# Substitutions in a nanobody directed at a GCN5-like N-acetyltransferase

The target is a bacterial GCN5-like N-acetyltransferase. Its site for the binder, a 118-residue nanobody, consists mainly of one helix and neighbouring strands.

Target sequence: MFKMHQAGEADAEAVASLFEELIGEIIERAGGTTAAAFELGESAKLCGRLLASGSYRVWLAVAEEGGEPAGFLSVHDSASLYAGGAFGIIQELYVRPAYRSHGLGRQLIEVAAAYAAAVGWKRLEVCTPPLPAFDRSLEFYKREGFEVTGGRKMKRMIQHQDL

Starting nanobody: EVQLVESGGGLVQPGGSLTLSCAASGSISSFKYKAWYRQAPGKKRELVAGILMFDVDVYADSVKGRFTISRDNAKNSVYLQMNSLRAEDTAVYYCAVLRVGRESQFHWGQGTLVTVSS

Numbering is sequential along each chain and follows no antibody scheme. All structures and outcomes here are computed from predicted interfaces rather than measured. Each trial makes substitutions in the template, the best nanobody so far, and is compared with it.

## Trial 1: positions 54 and 104

The substitutions are F to G at position 54, where CDR2 rests against target Q107 and E110, and S to V at position 104, where CDR3 grazes target A117. The pair would seem to leave predicted affinity lower. No reliable pose emerges. Losing the aromatic ring is a plausible cause, but the two effects cannot be separated.

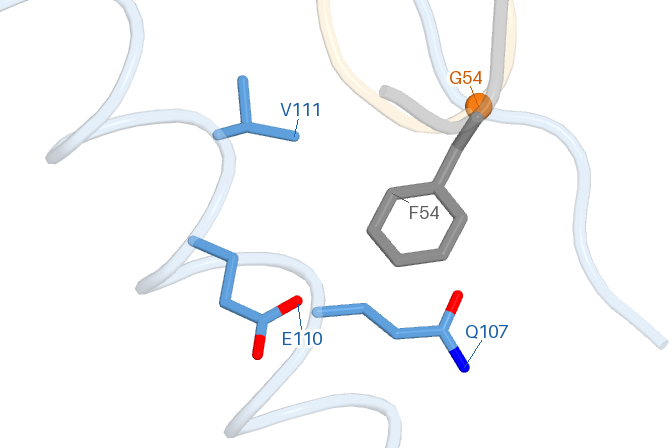
F to G at position 54, with the old side chain gray, the new one orange, and target Q107, E110 and V111 blue. Here and below, any dashes link polar atoms that lie close in one sampled model; some don't hold up in repeat predictions, and the text doesn't count them.

## Trial 2: position 56

V to W at position 56 enlarges a CDR2 side chain touching target M4 and V111. As modelled, this is a loss for binding. The nanobody cannot be placed with confidence, perhaps because the indole is too bulky here.

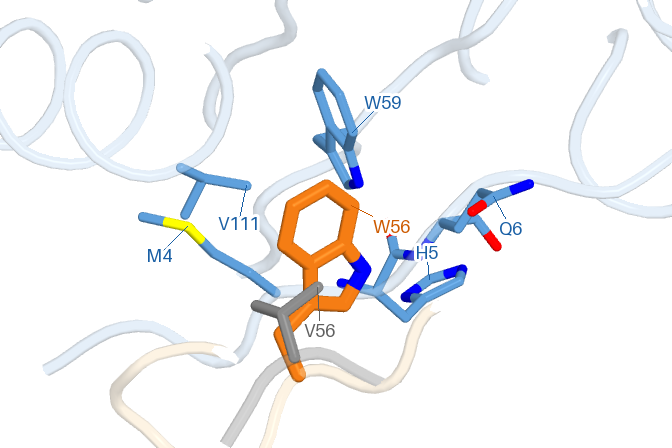
V to W at position 56, overlaid on the earlier pose, with target M4, H5, Q6, W59 and V111.

## Trial 3: position 98

L to W at position 98 alters a CDR3 contact with target A117. Once it is in the sequence, affinity is predicted to be about unchanged, and the template stays. The ring meets target A118 instead, apparently an even trade.

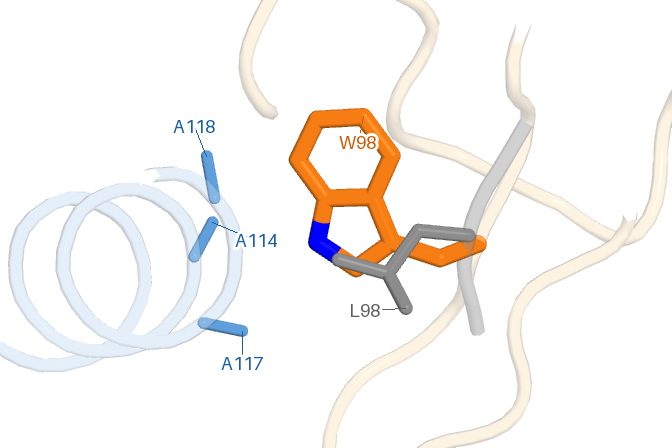
L to W at position 98, with target A114, A117 and A118.

## Trial 4: position 100

V to T at position 100 puts a hydroxyl where CDR3 touches target A114. The prediction leaves the binder about as potent at binding as the template, which is retained. T100 finds no steady partner, and binder L98 loses target A117. These losses do not explain the level outcome.

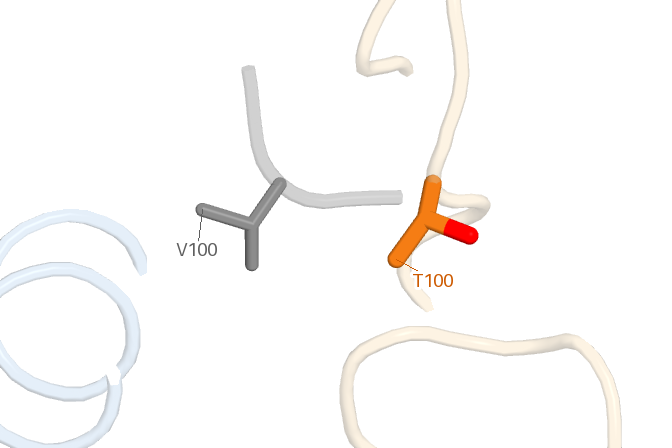
V to T at position 100, with the old binder overlaid on the new pose.

## Trial 5: position 52

L to I at position 52 reshapes a CDR2 residue lying against target A114 and Y115. Adding it is expected to make binding weaker. The resulting pose is uncertain. Isoleucine branches closer to the backbone than leucine and may fit the helix less well.

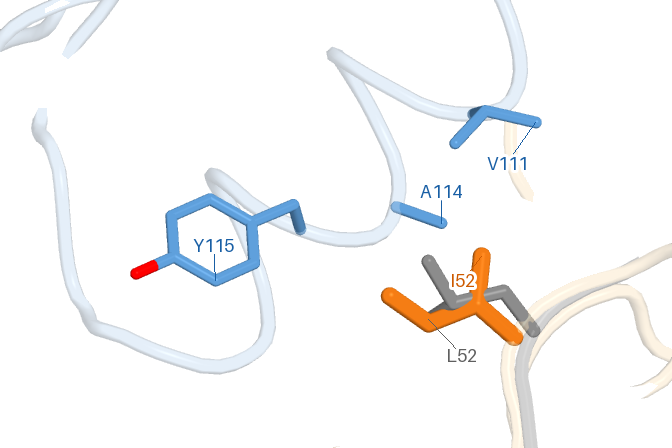
L to I at position 52, with target V111, A114 and Y115.

## Trial 6: position 33

Y to F at position 33 removes the hydroxyl from a CDR1 ring touching target A118. If it is introduced, predicted binding improves greatly, and this variant becomes the template. F33 keeps the same partner, so contacts alone do not explain the gain. Possibly the hydroxyl is costly to bury beside a nonpolar surface.

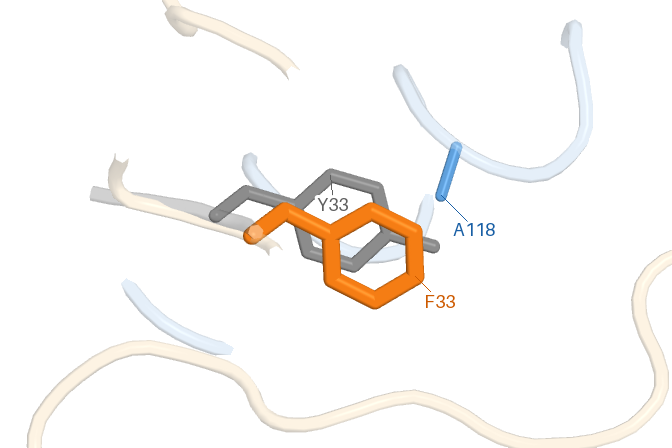
Y to F at position 33, with target A118.

## Trial 7: positions 59 and 104

Y to L at position 59, in CDR2, accompanies S to I at position 104. The old residues only brush target R57 and A117, respectively. It would seem that the pair lowers computed affinity. L59 lightly touches target Q6 and R57, while I104 settles against A117. That firmer contact leaves the decline unexplained, and neither substitution can be singled out.

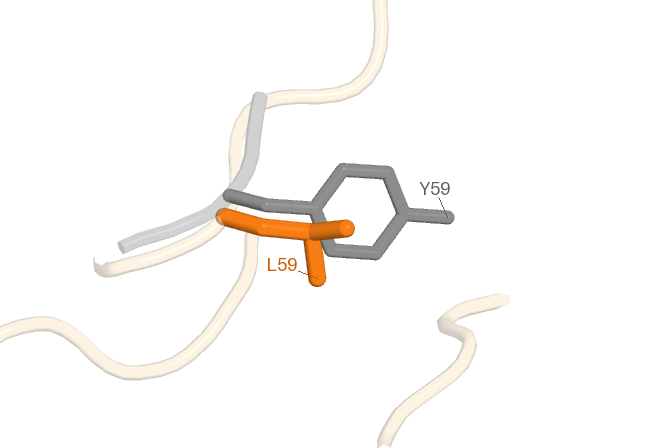
Y to L at position 59 of the binder.

## Trial 8: position 54

F to S at position 54 replaces a ring that now lies against target Q107 and V111. By the model's account, this is a large loss for binding. No dependable pose results, suggesting that a small polar side chain cannot replace the ring's broad packing surface.

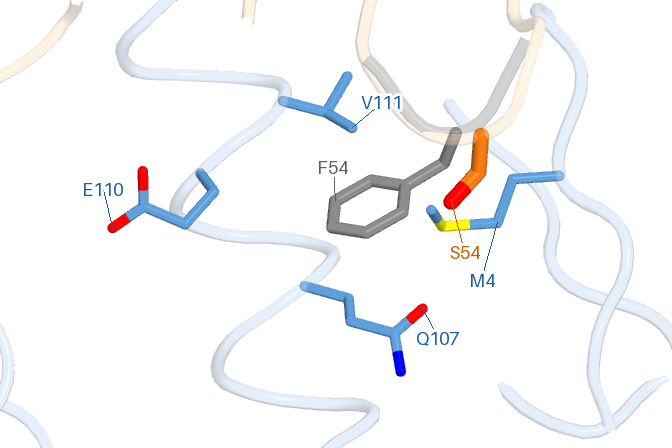
F to S at position 54, with target M4, Q107, E110 and V111.

## Trial 9: position 53

M to V at position 53 shortens a CDR2 residue contacting target E110, V111 and A114. With valine in place, predicted affinity is higher, and the template adopts it. V53 keeps those partners, while binder F54 exchanges target V111 for E110. Valine may supply similar packing with less flexibility to lose on binding.

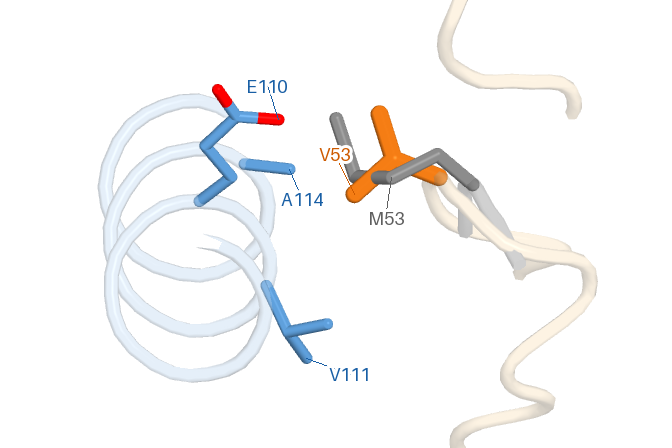
M to V at position 53, with target E110, V111 and A114.

## Trial 10: positions 33 and 98

F to N at position 33 is paired with L to W at position 98. Binder F33 rests on target A118, while L98 now only grazes target A117. Together they are predicted to render the nanobody a more potent binder, and both enter the template.

W98 takes up target A118, N33 brushes target A114, and binder V58 loses target W59. Since tryptophan alone makes little difference in trial 3, shrinking residue 33 may give it room. The templates differ, however, and N33 is not tested alone.

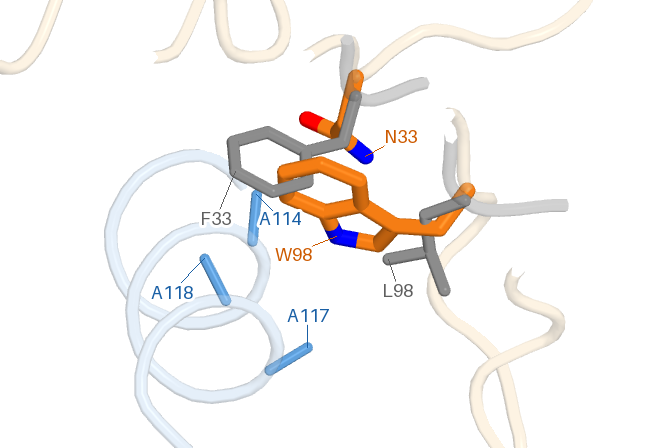
L to W at position 98 and F to N at position 33, with target A114, A117 and A118.

## Trial 11: positions 54 and 56

F to K at position 54 joins V to W at position 56. The phenylalanine covers target M4, Q107 and E110, and the valine meets target M4, H5, W59 and V111. Adding both is expected to make binding far weaker.

K54 retains only target Q107, and W56 shifts to target Q6, W59, V111 and Y115. Binder V100 and E103 gain target E110 and A117, respectively. Both substituted positions lose target M4, which may contribute to the decline.

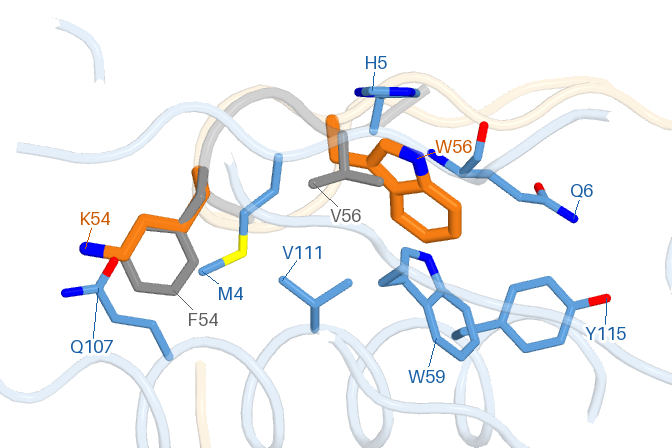
V to W at position 56 and F to K at position 54, with target residues including M4, W59, Q107 and V111.

## Trial 12: position 54

F to Y at position 54 adds a hydroxyl to the ring against target M4, Q107 and E110. If it is introduced, modelled binding stays about the same, so the template keeps phenylalanine. Y54 preserves the packing and hydrogen-bonds to target E110. That bond may only repay the cost of displacing water.

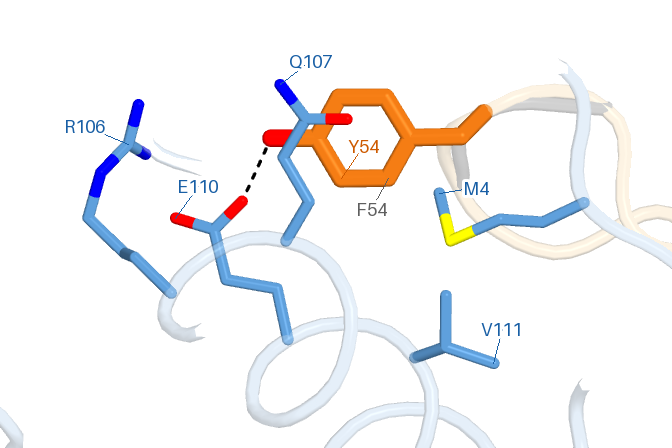
F to Y at position 54, with target M4, R106, Q107, E110 and V111.

## Trial 13: position 58

V to L at position 58 lengthens a CDR2 side chain touching target Y115. This appears to leave predicted affinity roughly where it was, and it is not carried forward. L58 keeps its partner, although binder V56 loses target H5 and W59. Either aliphatic residue seems adequate.

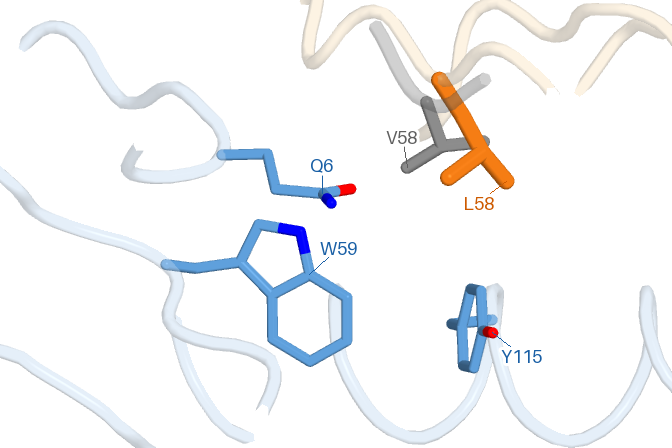
V to L at position 58, with target Q6, W59 and Y115.

## Trial 14: position 56

V to I at position 56 adds one carbon amid target M4, H5, W59 and V111. The calculation reads as a loss for binding. I56 keeps these partners, while binder F54 gains target V111 and binder L52 loses target A114. As with tryptophan, extra bulk may disturb the surrounding fit.

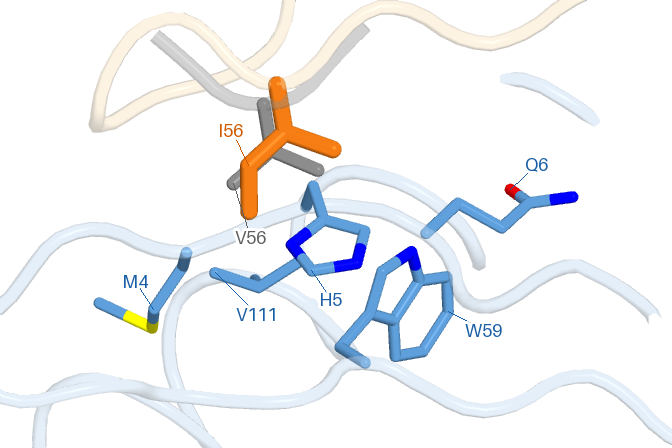
V to I at position 56, with target M4, H5, Q6, W59 and V111.

## Trial 15: positions 52 and 106

L to I at position 52, against target A114 and Y115, comes with F to V at position 106, where CDR3 meets target A117. Once both are present, predicted affinity is lower.

I52 adds target V111, but V106 has no stable contact. Binder V53 gains target A114, binder D61 forms a salt bridge with target R57, and binder V56 loses target H5 and W59. Isoleucine's shape, as in trial 5, and the missing ring may both contribute.

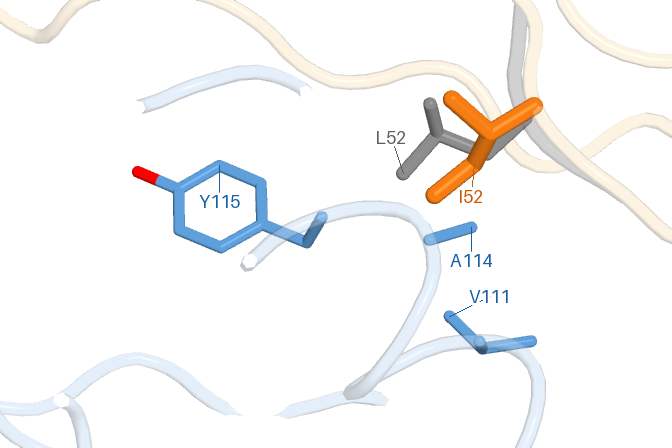
L to I at position 52, with target V111, A114 and Y115.

## What the target wants from a binder

The best design is the template from trial 10, carrying N33, V53 and W98. It has a confidently modelled interface and is predicted to bind far better than the start.

Final nanobody: EVQLVESGGGLVQPGGSLTLSCAASGSISSFKNKAWYRQAPGKKRELVAGILVFDVDVYADSVKGRFTISRDNAKNSVYLQMNSLRAEDTAVYYCAVWRVGRESQFHWGQGTLVTVSS

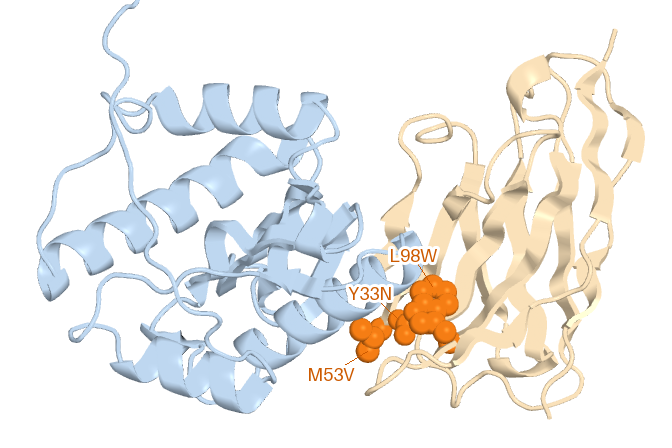
The final complex, with the target pale blue, the binder pale orange, and side chains that differ from the start as orange spheres.

The predictions favor closely fitted, largely nonpolar packing through CDR2. The binder does best with leucine at 52 against target A114 and Y115, and valine at 53 against target E110 and V111. An aromatic ring at 54, either F or Y, covers target M4, Q107 and E110. A compact valine at 56 fits among target M4, H5, W59 and V111, while position 58 accepts V or L.

Around target A118, the predictions favor binder W98 paired with N33. Framework Y37 hydrogen-bonds to that alanine's backbone, and binder L47, V100 and F106 extend the packing along the helix.

They disfavor a small residue at 54, a larger one at 56, isoleucine at 52, and tyrosine in place of phenylalanine at 33. Lysine at 54, the loss of the ring at 59 or 106, and branched hydrophobic residues at 104 also call for caution, though these are tested only in pairs.